# Varying a minibinder against an acyl-CoA thioester hydrolase

Our target is an acyl-CoA thioester hydrolase from Actinomycetota.

Target sequence: MGSRAVVVLPVRWSDVDLFGHVNNAAFLRFLDDARFAAFPGMGVDDAGEISESVLVVVKHEIDYLAPVRFTSEPLAVEVWVSRVGTSSVDFGYEIGAVAADGPGGDGPMGAGVGTDGTDAEARPGAGGPAATPFLRALSRMVQIDRSTGRPRPFDDAQREVFAAHTDEPPPLRGW

Starting binder: MPIFAFVTFGDISYVQYERELRAYVLEDGEWRFVASVESSVDEEDYAKAMRELRRKVEEYRRRRR

Here is the predicted structure of the unmutated complex.
Amino acid sequence: MGSRAVVVLPVRWSDVDLFGHVNNAAFLRFLDDARFAAFPGMGVDDAGEISESVLVVVKHEIDYLAPVRFTSEPLAVEVWVSRVGTSSVDFGYEIGAVAADGPGGDGPMGAGVGTDGTDAEARPGAGGPAATPFLRALSRMVQIDRSTGRPRPFDDAQREVFAAHTDEPPPLRGW
Amino acid sequence: MPIFAFVTFGDISYVQYERELRAYVLEDGEWRFVASVESSVDEEDYAKAMRELRRKVEEYRRRRR
Repeated sequence: MGSRAVVVLPVRWSDVDLFGHVNNAAFLRFLDDARFAAFPGMGVDDAGEISESVLVVVKHEIDYLAPVRFTSEPLAVEVWVSRVGTSSVDFGYEIGAVAADGPGGDGPMGAGVGTDGTDAEARPGAGGPAATPFLRALSRMVQIDRSTGRPRPFDDAQREVFAAHTDEPPPLRGW
Repeated sequence: MPIFAFVTFGDISYVQYERELRAYVLEDGEWRFVASVESSVDEEDYAKAMRELRRKVEEYRRRRR
């Protein structure tokens, strides 16, 4: 409970192909944006400076489960940690529609619409239902020491963050 | 300026506005405002704001338990 973050992201006109669907390649940006929104500061120290290490993506596995038509409605990206190694971490993803109490009228996603003083802005967040996802994915990232170019083990603070957000990997299909 | 990444971890929600990041906690069926921190669309500002705001939420939750 609470292991997975839900990030709500808009679909931009530039993400859409001539047939009115989100381009398959655009989903890589959605994965990156969701991961950063949920887990910012990987590779940045406490002062906001670039750290001595950087996380780099080395592999994606993606199941495109259903096409996404361009509409004015945003996407819900569920993102979490599925595995932690010595210097590598796997992130899981599921993308679907935003649930009924998401950005269509309520709470934090309806920002700027609330009353003065603004408890109305604090509505429940969205969670896309697992029953009809558009996409499932897994990304592997490796921490690299910037000075040596070699893999660098995670420290205890990083491991605590990952552990707090760990859940089972998405059910991807084999070939 | 379009605003808003909206990130939810169970009963905690973070909402990026144009110049601030706000945190809300779900209590008794209602999302309650906890705190805000100055922030922008700049990745370093967002990361710093999120780090500070997570600490404030943890302090808030600790006092409520």

Every structure here, and every gain, loss or lack of effect, is a computed estimate rather than a measurement.

## 1. Positions 6, 17, 43 and 46

We begin with F to D at position 6, Y to W at 17, E to M at 43 and Y to I at 46. This mutant is predicted to be severely damaging. Originally, binder F6 pairs backbones with target V8, Y17 meets target A111, and E43 and Y46 rest against target F36. The mutant cannot be placed reliably, so we cannot single out a cause.

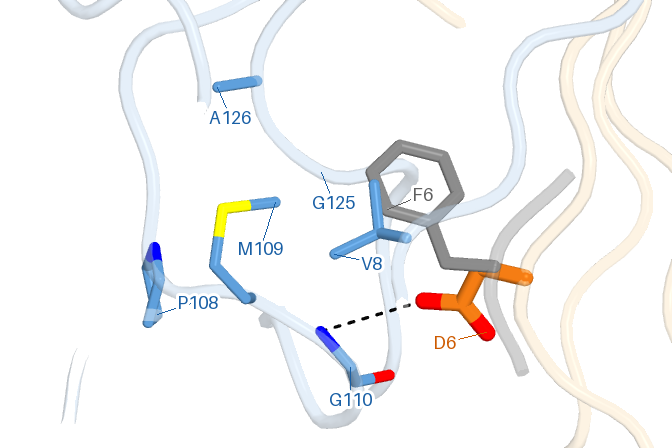
F to D at position 6, with the old side chain gray, the new one orange, and target residues including V8 and M109 blue. Only one of the repeated predictions is pictured each time, with dashes for its possible hydrogen bonds; a bond that most other predictions lack is treated as absent in the text.

## 2. Position 43

E to Q at position 43 is predicted to be neutral. The binder shifts, but either side chain lies against target F36, suggesting that this contact needs no negative charge. We keep the baseline.

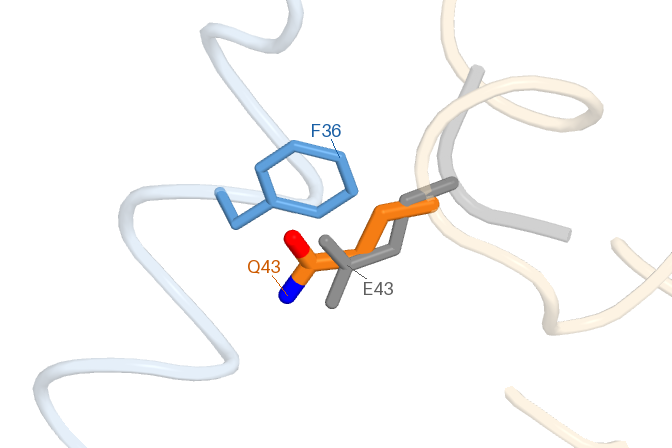
E to Q at position 43, beside target F36.

## 3. Position 9

F to V at position 9 ranks far lower. From the binder's first strand, phenylalanine reaches target A5, A38 and H165, while valine keeps only A5. It is probably too short to span this patch.

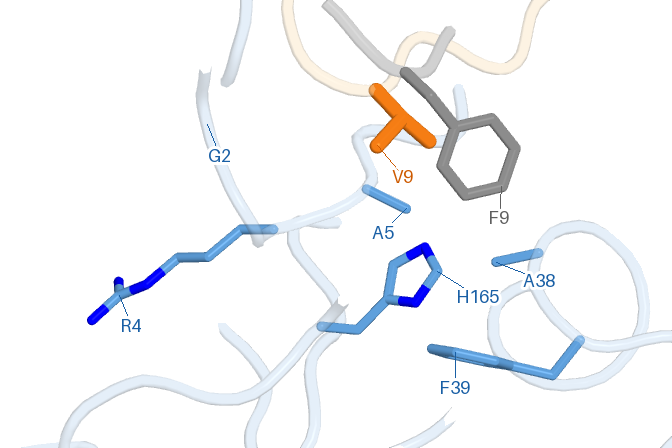
F to V at position 9, with target A5, A38 and H165.

## 4. Position 4

Next, F to Y at position 4 is predicted to be tolerated, without gain. Phenylalanine grazes target V8, and tyrosine adds only glancing contact with target L9 and P10. The hydroxyl apparently offers little, and F4 stays in the binder.

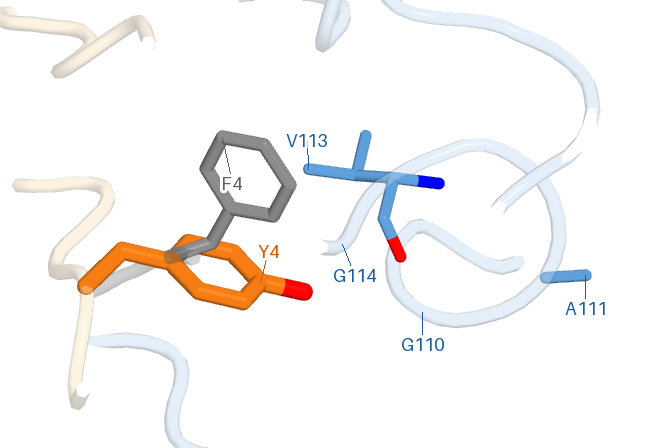
F to Y at position 4, with target G110, A111 and V113.

## 5. Position 31

The calculation disfavors W to M at position 31. On the binder's fourth strand, tryptophan lies against target P124; methionine finds no lasting contact, and the binder moves. Aromatic faces often pack well on proline, which may explain the preference.

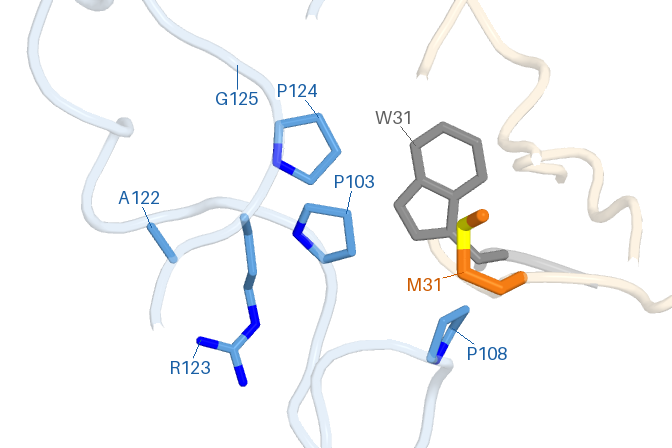
W to M at position 31, near target P103 and P124.

## 6. Positions 7, 8, 9 and 45

Now take V to I at position 7, T to N at 8, F to D at 9 and D to N at 45. Together they rank far lower, and no dependable complex emerges. In the baseline, binder V7 and F9 cover a largely nonpolar patch around target A38, T8 pairs backbones with target V6, and binder D45 has no steady partner. Burying aspartate in that patch could be costly, though this mutation is not tested alone.

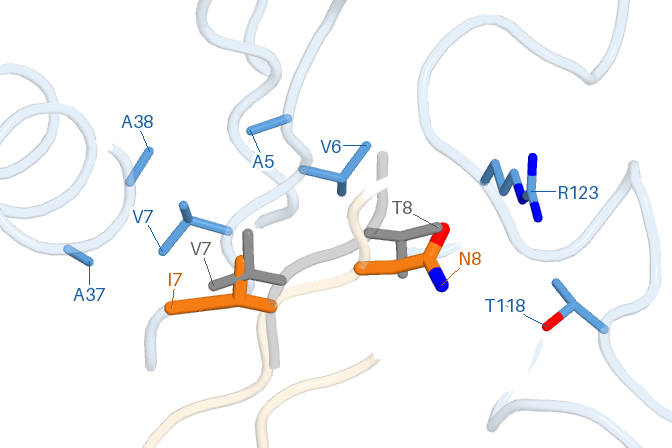
V to I at position 7 and T to N at 8, with target V6, V7 and A38.

## 7. Position 17

Y to N at position 17 is predicted to be beneficial. Tyrosine, on the second strand, sits against target A111, whereas asparagine only brushes target A122. Meanwhile, binder F4 gains contact with target V7, so the smaller residue may help indirectly, by letting the interface settle. This is our new baseline.

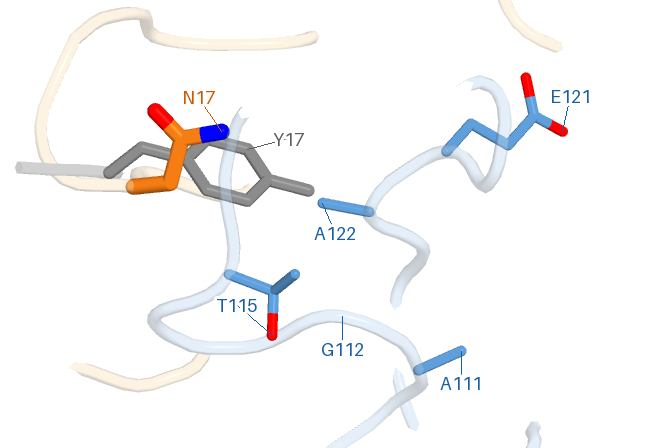
Y to N at position 17, with target A111 and A122.

## 8. Position 24

Y to I at position 24 is predicted to impair binding. This third-strand tyrosine lies along target A122, R123 and P124, hydrogen-bonding to the A122 backbone. Isoleucine loses all of that, the binder shifts, and its V15 leaves target P124. The loop seems to suit a long, flat side chain with a polar tip.

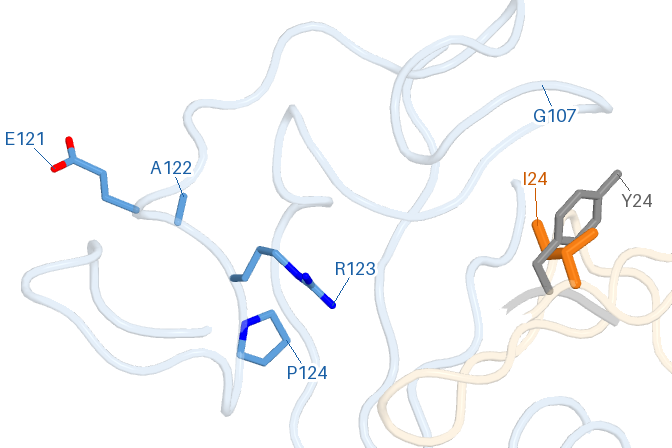
Y to I at position 24, with target A122, R123 and P124.

## 9. Position 46

Y to P at position 46 is predicted to be strongly deleterious. From the binder's helix, tyrosine contacts target F36, A37 and P40 and hydrogen-bonds to the A37 backbone. With proline, the model gives no trustworthy placement. Since proline lacks a backbone amide hydrogen, it may disrupt the helix as well as removing the ring's contacts.

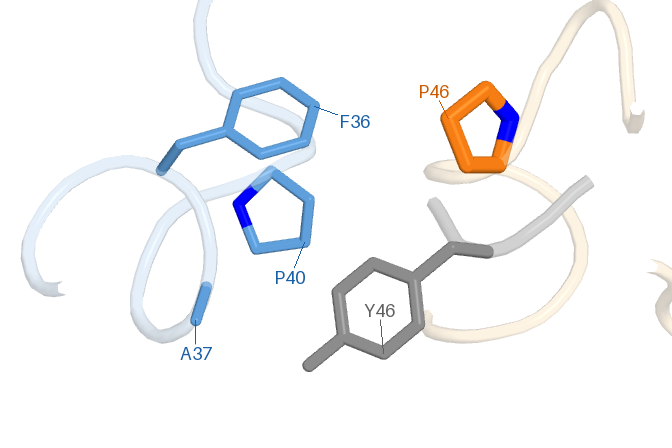
Y to P at position 46, with target F36, A37 and P40.

## 10. Position 12

With I to S at position 12, the design ranks much lower. Neither residue touches the target consistently, so direct contacts do not explain this. Elsewhere, binder F4 loses target V7 and A37, and binder A5 loses its backbone bond to target V8. Perhaps isoleucine supports the binder's own fold.

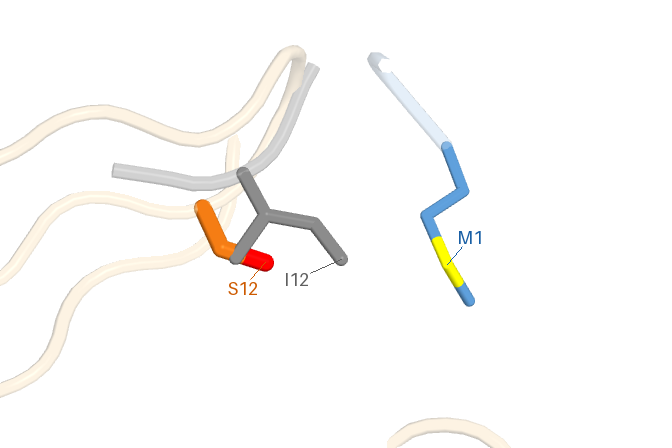
I to S at position 12, with target M1.

## 11. Position 6

F to I at position 6 is favored by the calculation. The backbone bond to target V8 survives, while packing moves from target V8, P124, G125 and G127 to V113. Binder M1 and P2 gain contacts as binder F4 and A5 lose some. Isoleucine's branched shape suits strands and may help this rearrangement. We carry it forward.

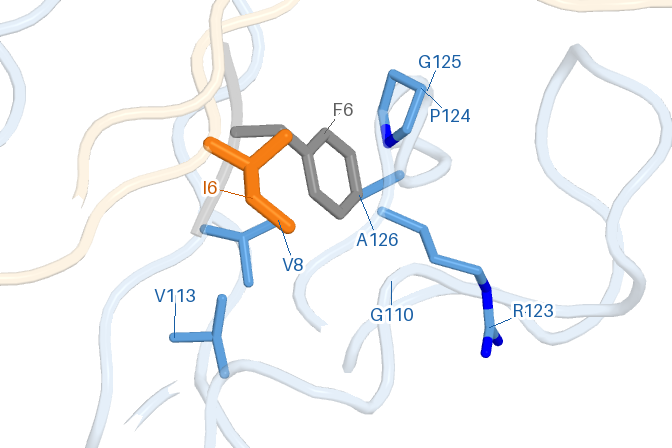
F to I at position 6, with target V8, V113 and P124.

## 12. Positions 2, 4, 5 and 43

Here we have P to E at position 2, F to L at 4, A to F at 5 and E to R at 43. The combination is predicted to be advantageous. Binder E2 forms a salt bridge with target R12, and F5 fills space against target L9 and A37, where alanine made little contact. Binder L4 gives up phenylalanine's packing around target T118, while R43 still meets target F36.

Notice also that binder M1 and I3 gain backbone bonds to target G117 and G114. Charge pairing, nonpolar packing and backbone pairing could all contribute, and we cannot separate them. All four mutations enter the baseline.

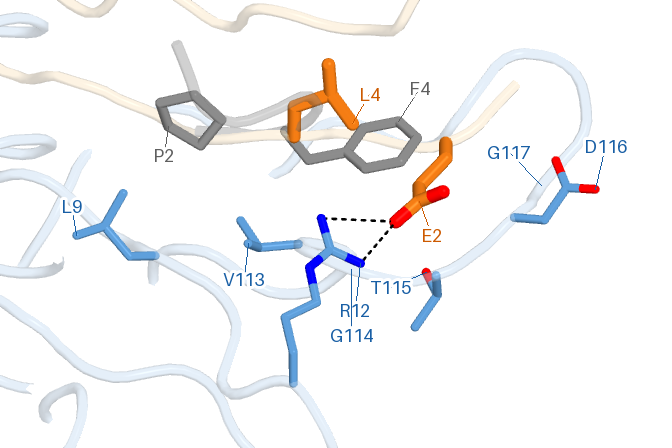
F to L at position 4 and P to E at 2, with target R12, V113 and G114.

## 13. Positions 1, 2, 46 and 50

Consider M to Q at position 1, E to Q at 2, Y to I at 46 and M to W at 50. The net effect is predicted to be neutral. The salt bridge to target R12 disappears, and isoleucine keeps only target F36 among tyrosine's partners. However, binder W50 extends from target P40 to G41, and binder T8 gains a hydrogen bond to target A126. Gains may offset losses; the baseline stands.

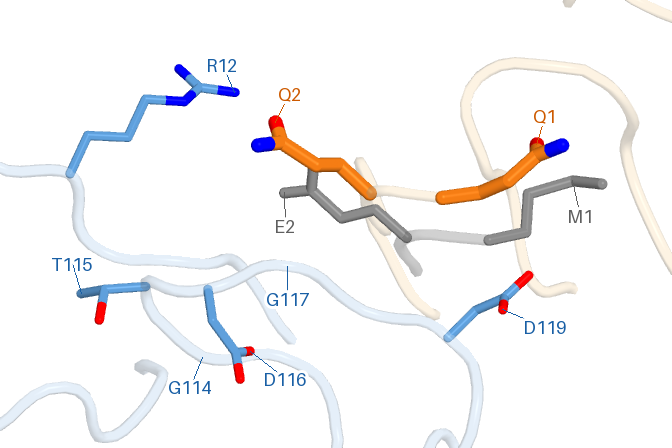
M to Q at position 1 and E to Q at 2, with target R12, G117 and D119.

## 14. Position 7

V to A at position 7 ranks about level with the baseline. Valine nestles against target V7, A37 and A38, whereas alanine only skims that area. This packing seems dispensable here, but with no gain we retain valine.

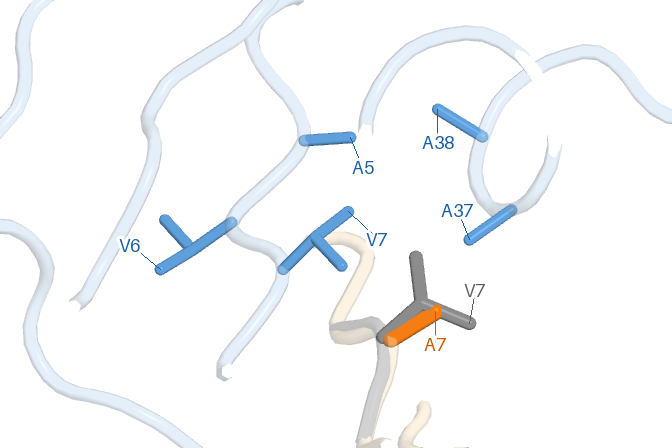
V to A at position 7, with target V7, A37 and A38.

## 15. Positions 5, 6, 8 and 51

This mutant combines F to L at position 5, I to K at 6, T to P at 8 and R to E at 51. The calculation heavily disfavors it. The binder shifts, its backbone bonds to target V6 and V8 vanish, and leucine only grazes target L9 and A37. Binder R51's contact with target D46 also goes. Proline may interrupt strand pairing and glutamate may repel that aspartate, but neither effect is isolated.

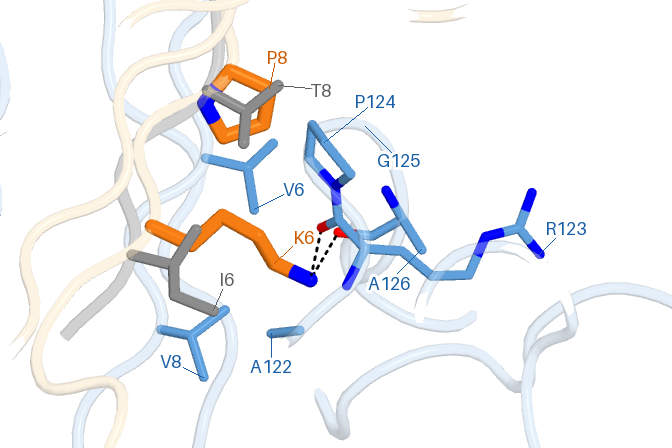
I to K at position 6 and T to P at 8, with target V6, V8 and P124.

## 16. Position 3

I to V at position 3 is predicted to be tolerated, leaving the baseline unchanged. Valine keeps target V113 and A122 and the backbone bond to G114, while losing target G112, T115 and A120. The surviving contacts appear sufficient.

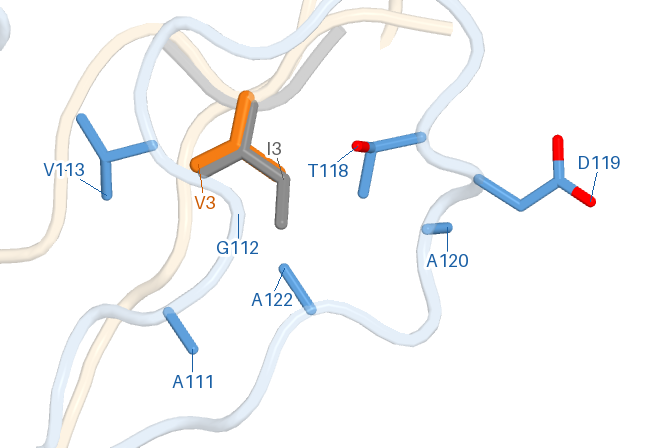
I to V at position 3, with target V113, A120 and A122.

## What the predictions favor

The best design accumulates the mutations from mutants 7, 11 and 12, and ranks far above the start.

Final binder: MEILFIVTFGDISYVQNERELRAYVLEDGEWRFVASVESSVDREDYAKAMRELRRKVEEYRRRRR

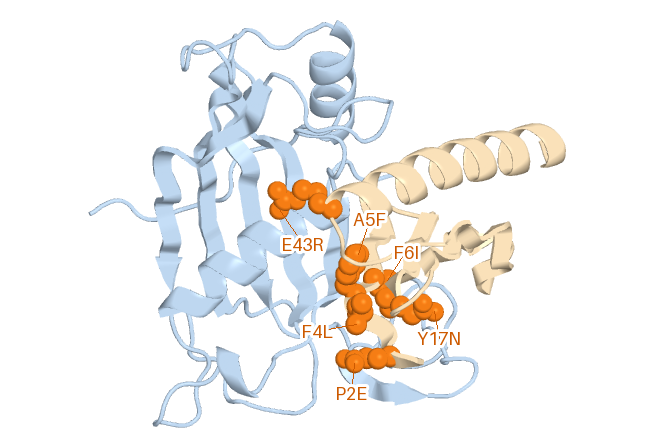
The final complex, with the target pale blue, the binder pale orange, and side chains that differ from the start as orange spheres.

So what does this target want? The predictions favor a first strand that pairs backbones with target V8 and V6 through binder positions 6 and 8, and with target G114 through position 3. They prefer isoleucine over phenylalanine at 6, a large ring at 9, and asparagine over tyrosine at 17. An acid at 2 and an aromatic at 5 are supported only as part of a group.

Binder Y24 and W31 supply favored aromatic faces for target P124. The binder's helix covers target F36 and P40 with more latitude: 43 accepts differing charges, and 46 accepts isoleucine in combination. Smaller nonpolar residues are tolerated at 3 and 7.

The calculations argue against trading the binder's rings at 9, 24 and 31 for smaller aliphatic side chains, against serine at 12, and against proline at 46 or, less certainly, within the pairing strand.